Mutating a minibinder against a type I secretion domain protein

The starting design is a helical minibinder of 91 residues. It rests three helices against loops, strands and short helical stretches of its target, a type I secretion C-terminal target domain-containing protein from Gammaproteobacteria. Every structure and effect described here comes from computer prediction of the interface, not from measurement.

Target sequence: MALTFKLYTDAALTQEQAGNLVAVQNSDGSTGGVTHQLWLGSTGSVGDDAVDRKIQADSDPGIDELQILVVDSAQGSGHEKEEVKLGLDETAAGLATPGAPLDLGVTIQSSVANAISFFIIITDATGTVGTSTELSIDTNVFRETDV

Starting binder sequence: QLLPPPTPAEYERFERRFDLAEELLETNPEKAIERLSRIVEQYAGGGFYYILENRMEALKERNGDLVERYPEVFERWQAKFEEYERKLRAQ

The predicted pose of the binder on its target:
């Protein structure tokens, strides 16, 4: 069964998130951090009658929560996952434990209205001027079924 | 300072997550406390601040000895609420 749930950069679920996240810091540290907003959701399966899908965590469906995870493809080099905070809104992201996963609940159903948005704050802790792109966002293993 | 209130869908999702975590107290109290700690961390900083505070008080009333069993956890939760209040006052 092809999966329909994806990460998007827009609330209408039309622009799929691709590639690594970008952090940019000025030499004087003036940006402090870079904030992204993403949506986890699905527009549904093929066919008009089979549009509703849902995801649950594979590890204990209905009990364990779906999670957003930070993936560091070059650990120990460049940016670390501890430079990333996740939250359900921007203020909560600012207060989050760096590097910790973000829990999204036990089930998400398809349709644009049910998509869950969340925020990512990336702070360049190295102080290096420039752009760094070695971090990416993933989910825990989930299962997708018809509702 | 002026936080938007949660939408009805956001509120319903919060309530369901909290209820499920509280239900876990009967069967897996360590997982339930871990889950509740995640909920506090994730919601203390937004438009849910007062809703979360009220739910935590009700949790303590319904589960009488929780604070005695997990005193350091409740201290961490209180510190998170106070951190949020400090950030609101600084705005």
């Amino acid at each position: 069964m092809a999966l329909t749930f994806k990460l998007y950069t827009d609330a209408a679920l039309t622009q799929e998130q691709a590639g690594n996240l970008v952090a940019v810091q000025n030499s004087d540290g003036s940006t402090g951090g870079v904030t992204h907003q993403l949506w986890l959701g699905s527009t549904g399966s093929v066919g008009d009658d089979a549009v509703d899908r849902k995801i649950q965590a594979d590890s204990d469906p209905g009990i364990d929560e779906l999670q957003i995870l930070v993936v560091d493809s070059a650990q120990g080099s460049g940016h670390e996952k501890e430079e990333v905070k996740l939250g359900l809104d921007e203020t909560a992201a600012g207060l989050a434990t760096p590097g910790a996963p973000l829990d999204l609940g036990v089930t998400i159903q398809s349709s644009v209205a049910n998509a869950i948005s969340f925020f990512i704050i990336i702070t360049d802790a190295t102080g290096t001027v420039g752009t760094s792109t070695e971090l990416s966002i993933d989910t825990n293993v989930f299962r997708e079924t018809d509702v | 300072q002026l936080l938007p209130p949660p939408t009805p869908a956001e509120y319903e999702r919060f309530e369901r997550r909290f209820d499920l975590a509280e239900e876990l107290l009967e069967t897996n109290p360590e997982k339930a406390i871990e889950r509740l700690s995640r909920i506090v961390e994730q919601y203390a900083g937004g438009g849910f601040y007062y809703i979360l505070e009220n739910r935590m008080e009700a949790l303590k009333e319904r589960n009488g000895d929780l604070v005695e069993r997990y005193p350091e956890v409740f201290e961490r939760w209180q510190a998170k609420f106070e951190e949020y209040e400090r950030k609101l006052r600084a705005q």

Target residues are always marked as such; all others belong to the binder. On helix 1, R13, R17 and L20 meet target I116, D103 and V106, respectively. Helix 2 sets K31, R35 and R38 against the acidic target residues D64, E65 and D103, while helix 4 gathers around target L95. Each mutant is made from, and compared with, the baseline, meaning the best design so far.

What does R17Q/Y84W do? R17 forms a salt bridge with target E65 and a hydrogen bond to the target D103 backbone, while Y84 rests on target T91 and L95.

Result: Predicted binding is greatly reduced, and the mutant cannot be placed reliably on the target. Losing a positive charge between two acids may be responsible, though the bulkier tryptophan could also interfere.

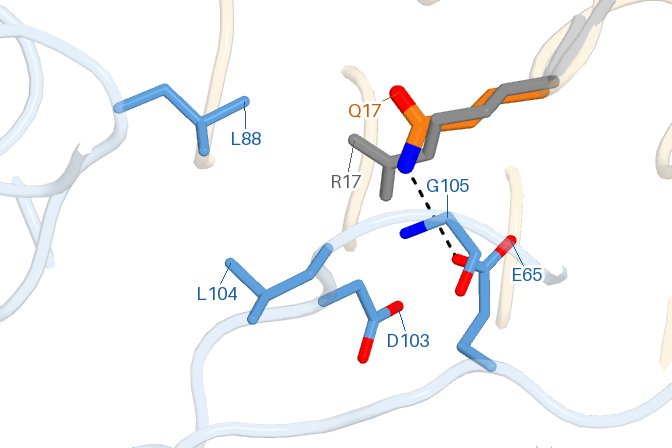
R17Q near target E65, D103 and G105, with the old side chain gray, the new one orange and target residues blue. The close-ups each come from a single predicted structure, whose polar contacts are dashed; only those that persist from model to model count as bonds in the text.

How does R35G/K80N/Y84E fare? R35 and K80 hydrogen-bond to the backbones of target I63 and L95, respectively, and Y84 covers target T91 and L95.

Result: It underperforms badly in silico, with no dependable binding arrangement. Glycine may loosen helix 2, and glutamate seems a poor partner for a leucine, but these effects cannot be separated.

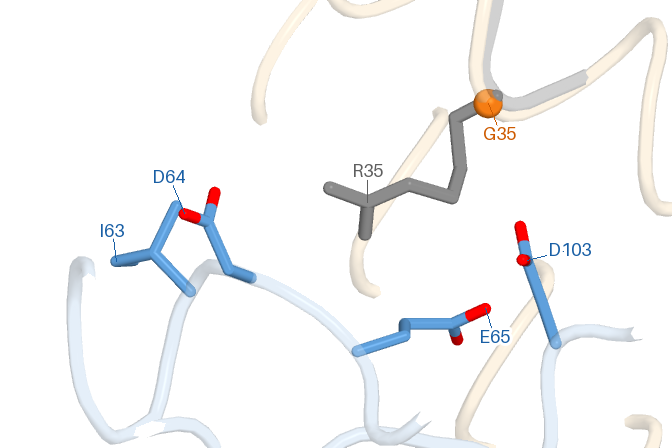
R35G, overlaid on the baseline pose, near target I63, D64 and E65.

What follows from L24A/E83Q? L24 only grazes target I63, and E83 lies against target L95.

Result: Predicted affinity is much lower, and the binder's position becomes uncertain. The modest contacts of these two residues do not explain so large a drop.

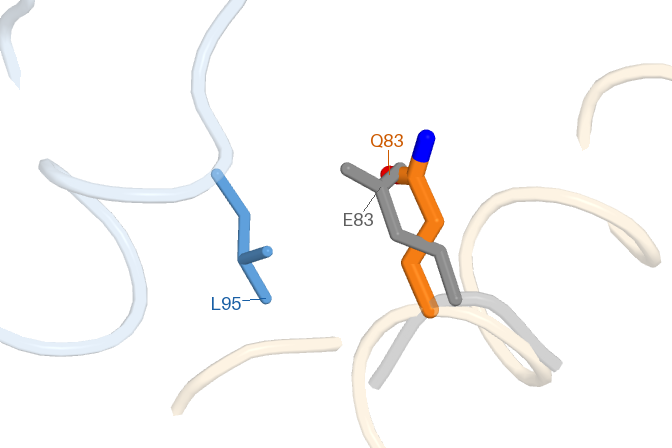
E83Q beside target L95.

What happens with A9I/K80Y/K87Y? A9 has no lasting contact, K80 bonds to the target L95 backbone, and K87 leans on the same leucine.

Result: Predicted binding is improved, and all three mutations enter the baseline. I9 reaches target A113, Y87 brushes target T91, and Y80 has no steady partner. R13 also gains a hydrogen bond to the target N114 backbone. Added nonpolar surface may help seat helix 1, but no single mutation can take the credit.

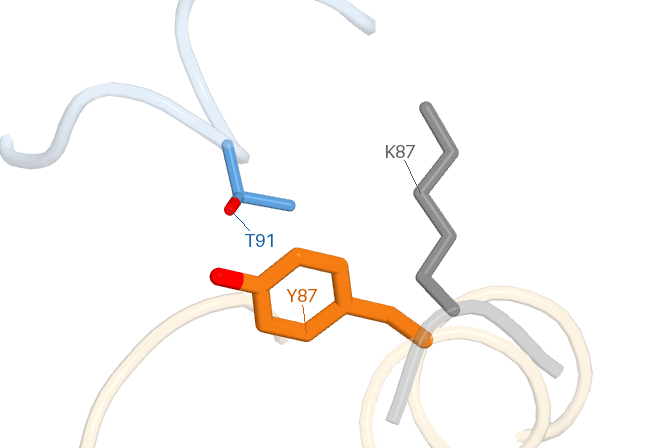
K87Y beside target T91, with the earlier binder overlaid on the new pose.

Does E15D/R35M change anything? E15 makes no steady contact, whereas R35 bonds to the target I63 backbone and lies against target E65.

Result: The mutant underperforms by a wide margin in silico. D15 stays unengaged, and M35 only skims target I63 and E65. Other contacts rearrange, with L20 moving from target V106 to target I63. Methionine lacks both charge and a side-chain hydrogen-bond donor, which this acidic loop probably favors.

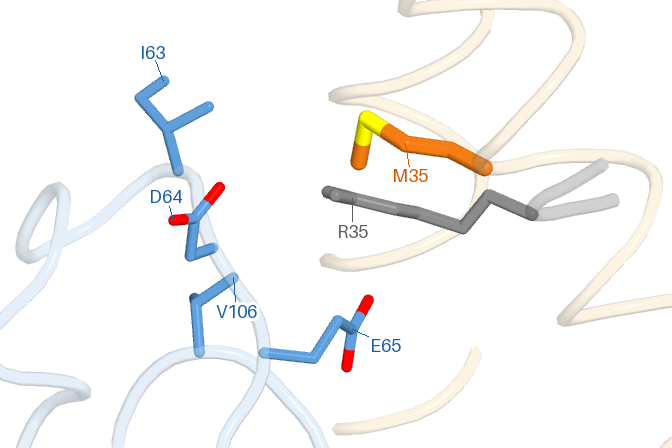
R35M near target I63, D64 and E65.

How does R35K/G45S compare? R35 donates its hydrogen bond to the target I63 backbone, and G45, in a loop, lightly touches target D89 and T91.

Result: It outperforms the baseline in silico, and both mutations are carried forward. K35 keeps the backbone bond and adds a salt bridge with target E65, while S45 grazes target T91, A92 and L95. E41 and Q42 gain bonds to the backbones of target T97 and D103, respectively. The shorter lysine may fit the acidic loop better, although serine could contribute too.

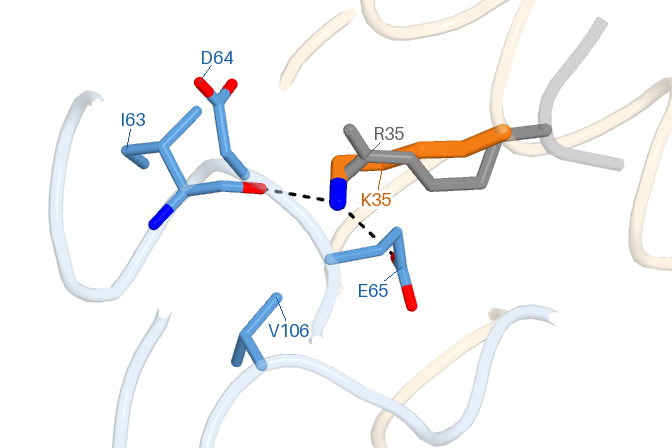
R35K beside target I63, D64 and E65.

What is the effect of R17F/R38E/E41I? R17 pairs with target E65, R38 pairs with target D103 and bonds to the target P101 backbone, and E41 hydrogen-bonds to target T97.

Result: Predicted binding is sharply reduced, and no trustworthy complex emerges. Likely causes include placing a negative charge beside target D103 and replacing two polar anchors with hydrophobic groups.

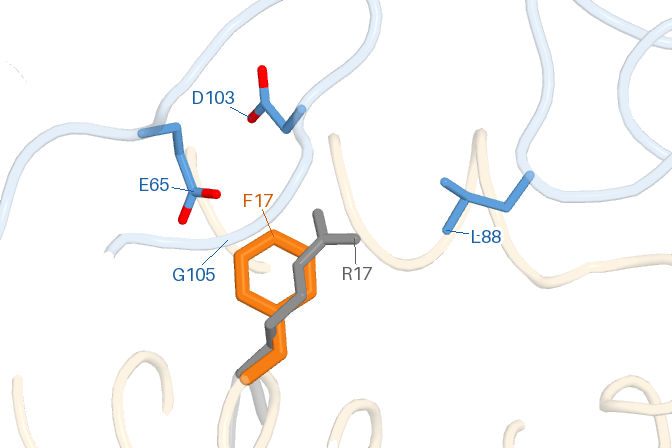
R17F, overlaid on the baseline pose, near target E65, D103 and G105.

What do the loop mutations S45G/G46S do? S45 sits lightly against target T91, A92 and L95, while G46 has no regular partner.

Result: Predicted affinity is lower. G45 makes a backbone hydrogen bond with target A92 and S46 brushes target D89, but E41 and Q42 lose their bonds to the target backbone, and R38 no longer rests on target P101. The altered loop may draw helix 2 out of position.

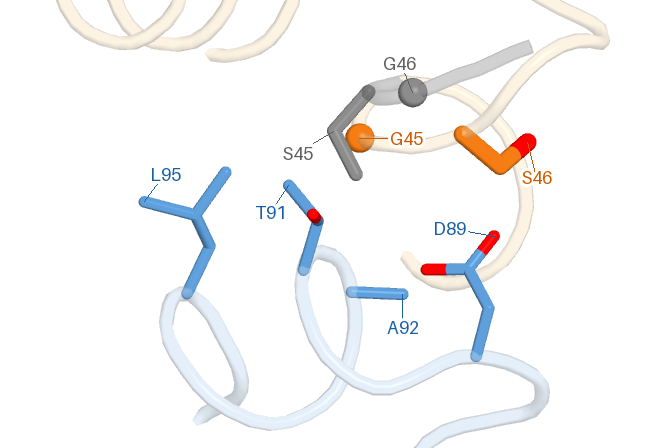
S45G/G46S near target D89, T91, A92 and L95.

How does L20Y/Y84F perform? L20 contacts target V106, and Y84 spans target T91 and L95.

Result: It strongly underperforms in silico. Y20 keeps target V106, adds target I63 and bonds to the target G62 backbone, while F84 retains only target T91. R17 and Q42 each lose a contact with target D103, and K31 loses a salt bridge that the baseline makes with target D60. The larger residue at 20 may displace its neighbors, though the missing hydroxyl at 84 could also matter.

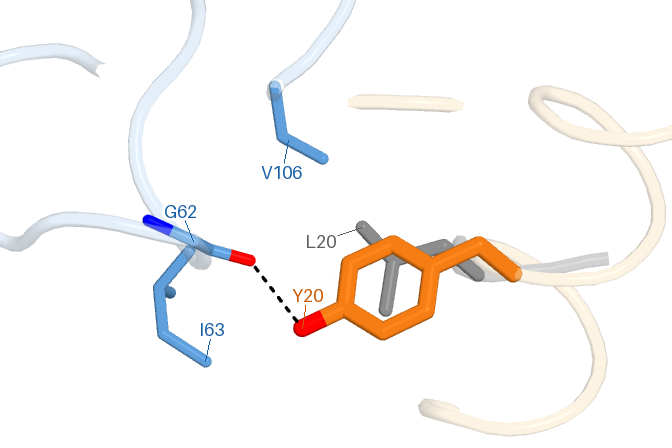
L20Y beside target G62, I63 and V106.

What comes of S45G/Y80K/Y87R? In the current baseline, S45 skims the target helix around L95, Y80 hydrogen-bonds to target T97, and Y87 rests on target T91.

Result: Predicted binding is reduced. All three new residues touch target L95, G45 only faintly. Meanwhile Y84 leaves target T91, and R38 and E41 each give up a contact. Tyrosines may suit this uncharged patch better than basic side chains, but the loop mutation clouds the comparison.

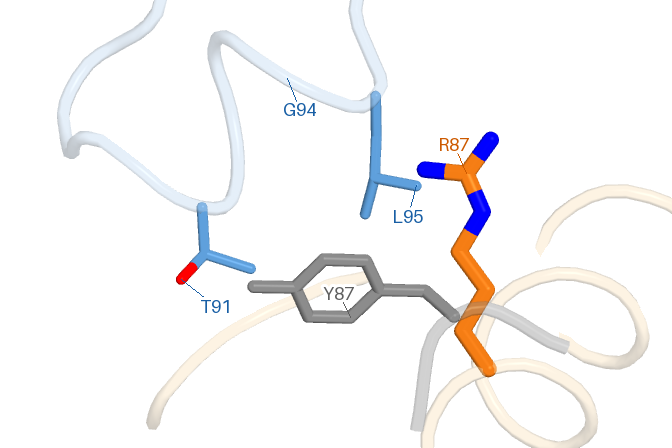
Y87R near target T91, G94 and L95.

Where does R16E/K35M/E57A lead? Neither R16 nor E57 holds the target, while K35 engages target E65 and the target I63 backbone.

Result: Predicted affinity is lower. E16 and A57 remain unengaged, and M35 has only glancing contact with the lysine's former partners. L20, K31 and E41 lose contacts too. This second decline with methionine suggests that position 35 needs a positively charged donor, although neither mutant tests it alone.

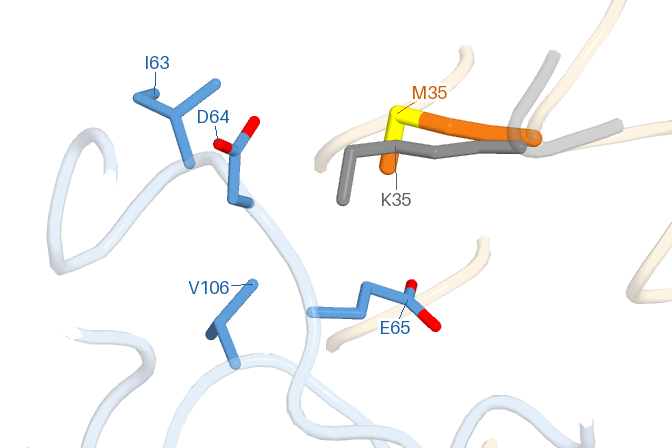
K35M near target I63, D64 and E65.

What does I9L/R13A bring? I9 now just brushes target A113, and R13 lies on target I116 while bonding to the target N114 backbone.

Result: Predicted binding is greatly reduced. L9 settles against target N114, but A13 makes no lasting contact, and the interactions of R17, R38 and E41 shift or thin out. Alanine is probably too short to replace arginine's combination of packing and hydrogen bonding.

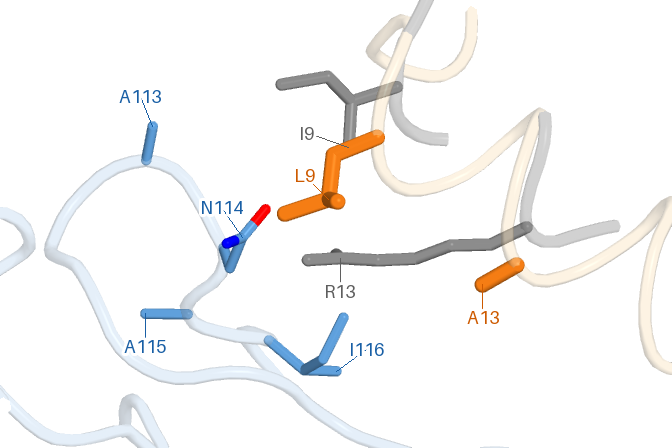
I9L/R13A beside target A113, N114, A115 and I116.

How does R38Y/Q42W turn out? R38 grips target P101 and D103, while Q42 lies over target L102 and bonds to the target D103 backbone.

Result: The mutant underperforms severely in silico and finds no reliable placement. Two aromatic rings may crowd this target strand, and neither can replace the salt bridge.

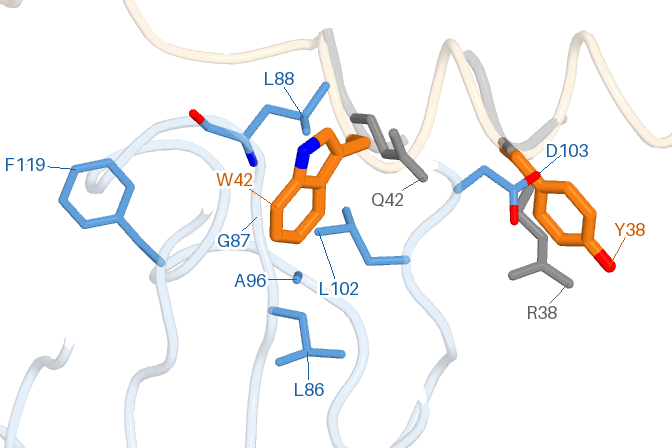
R38Y/Q42W, overlaid on the baseline pose, near target L88, A96, L102 and D103.

What about E41A/S45G/G46S? E41 bonds to both the side chain and backbone of target T97, S45 grazes target T91, A92 and L95, and G46 is unengaged.

Result: Predicted affinity is far lower. A41 loses hold of the target, G45 bonds to the target A92 backbone, and S46 skims target D89 and A92. The drop exceeds that of S45G/G46S alone, suggesting that the glutamate's hydrogen bonds matter, at least with this loop.

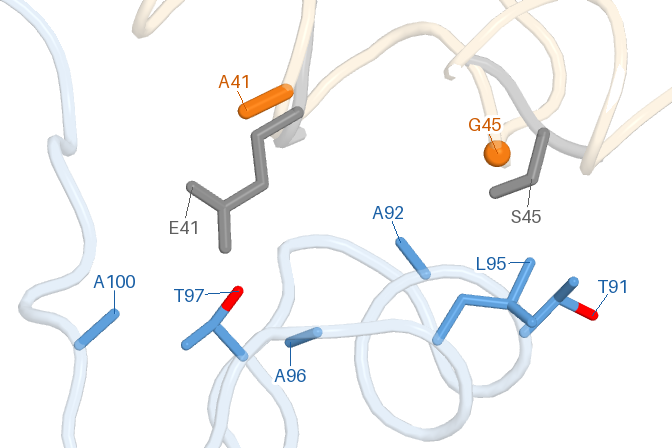
E41A/S45G near target T91, A92, L95 and T97.

How does the complex respond to R13W/E41Y? R13 contacts target N114 and I116, and E41 holds target T97.

Result: Predicted binding is heavily reduced, leaving the binding geometry unresolved. Rigid rings may be unable to reproduce the hydrogen bonds of these flexible, charged side chains.

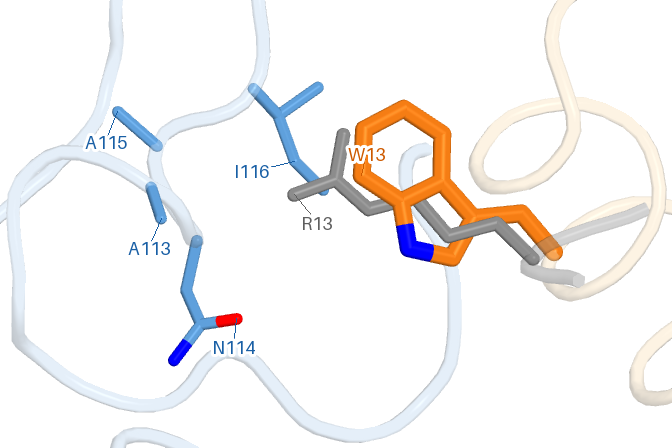
R13W beside target A113, N114, A115 and I116.

What does L24E/K31Q do? L24 lightly touches target I63, and K31 forms salt bridges with target D60 and D64.

Result: It underperforms by a large margin in silico. Neither new residue keeps a steady contact, K35 loses its salt bridge with target E65, and Q42 and Y84 also shed contacts. Removing a positive charge while adding a negative one probably weakens attraction to the acidic loop.

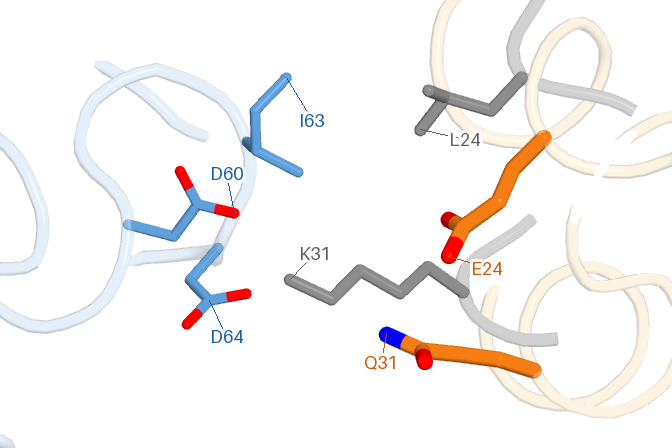
L24E/K31Q near target D60, I63 and D64.

How does R17I/R38Q fare? Both arginines contact target D103, and R17 also pairs with target E65.

Result: Predicted affinity is much lower, with no convincing docked structure. Glutamine can still donate hydrogen bonds, but neither replacement is charged, so lost electrostatic pairing is a plausible cause.

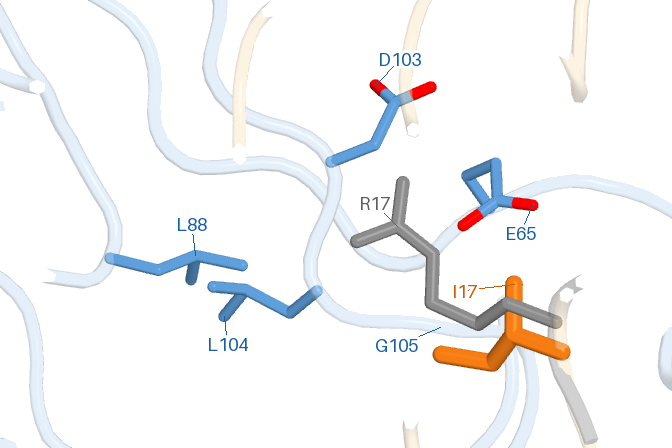
R17I, overlaid on the baseline pose, near target E65, D103 and G105.

What happens with L20W/R38V? L20 sits on target V106, and R38 reaches target P101 and D103.

Result: Predicted binding is steeply reduced, and the binder has no well-defined position. Tryptophan may be too large for its site, while valine cannot form arginine's polar contacts. Either could account for the loss.

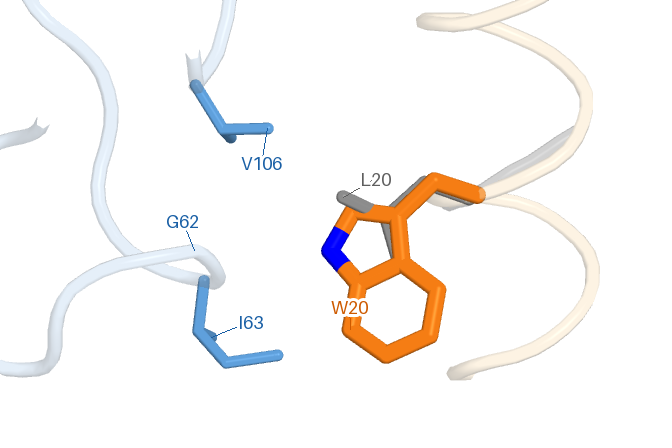
L20W, overlaid on the baseline pose, near target G62, I63 and V106.

The best design overall is A9I/R35K/G45S/K80Y/K87Y. It far outperforms the starting design in silico, and its interface is predicted with confidence.

Final binder sequence: QLLPPPTPIEYERFERRFDLAEELLETNPEKAIEKLSRIVEQYASGGFYYILENRMEALKERNGDLVERYPEVFERWQAYFEEYERYLRAQ

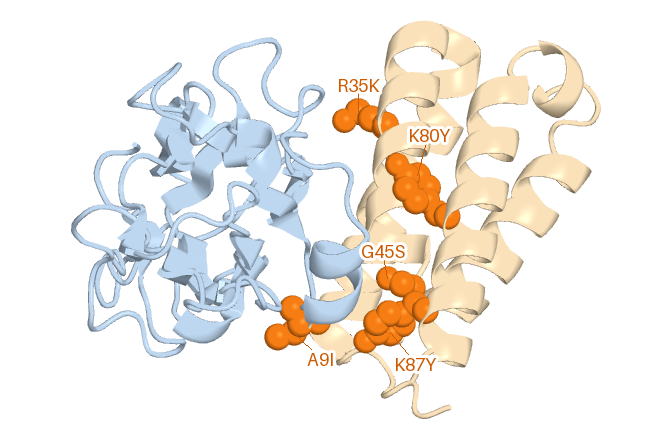
The whole final complex, with the target pale blue, the binder pale orange and side chains that differ from the start shown as orange spheres.

Against this target, the predictions favor long, positively charged side chains facing the acidic patch: K31 for target D60 and D64, K35 and R17 for target E65, and R38 for target D103. They also favor hydrogen bonds to exposed backbone, including those from R13 to target N114, E41 to target T97 and Q42 to target D103.

Around this polar center, the favored design has a moderately sized hydrophobic residue, L20, on target V106, and Y43 on target L88. Y80, Y84 and Y87 cover target T91, L95 and T97, with I9 and the S45 and G46 loop at the margins.

The predictions argue against neutralizing or reversing the basic residues, shortening R13 or E41 to alanine, and putting aromatic rings at positions 13, 17, 20, 38, 41 or 42. Because every mutant combines mutations, these preferences are firmer as a pattern than for any one position. A new local contact can accompany lower predicted affinity when established contacts are lost elsewhere.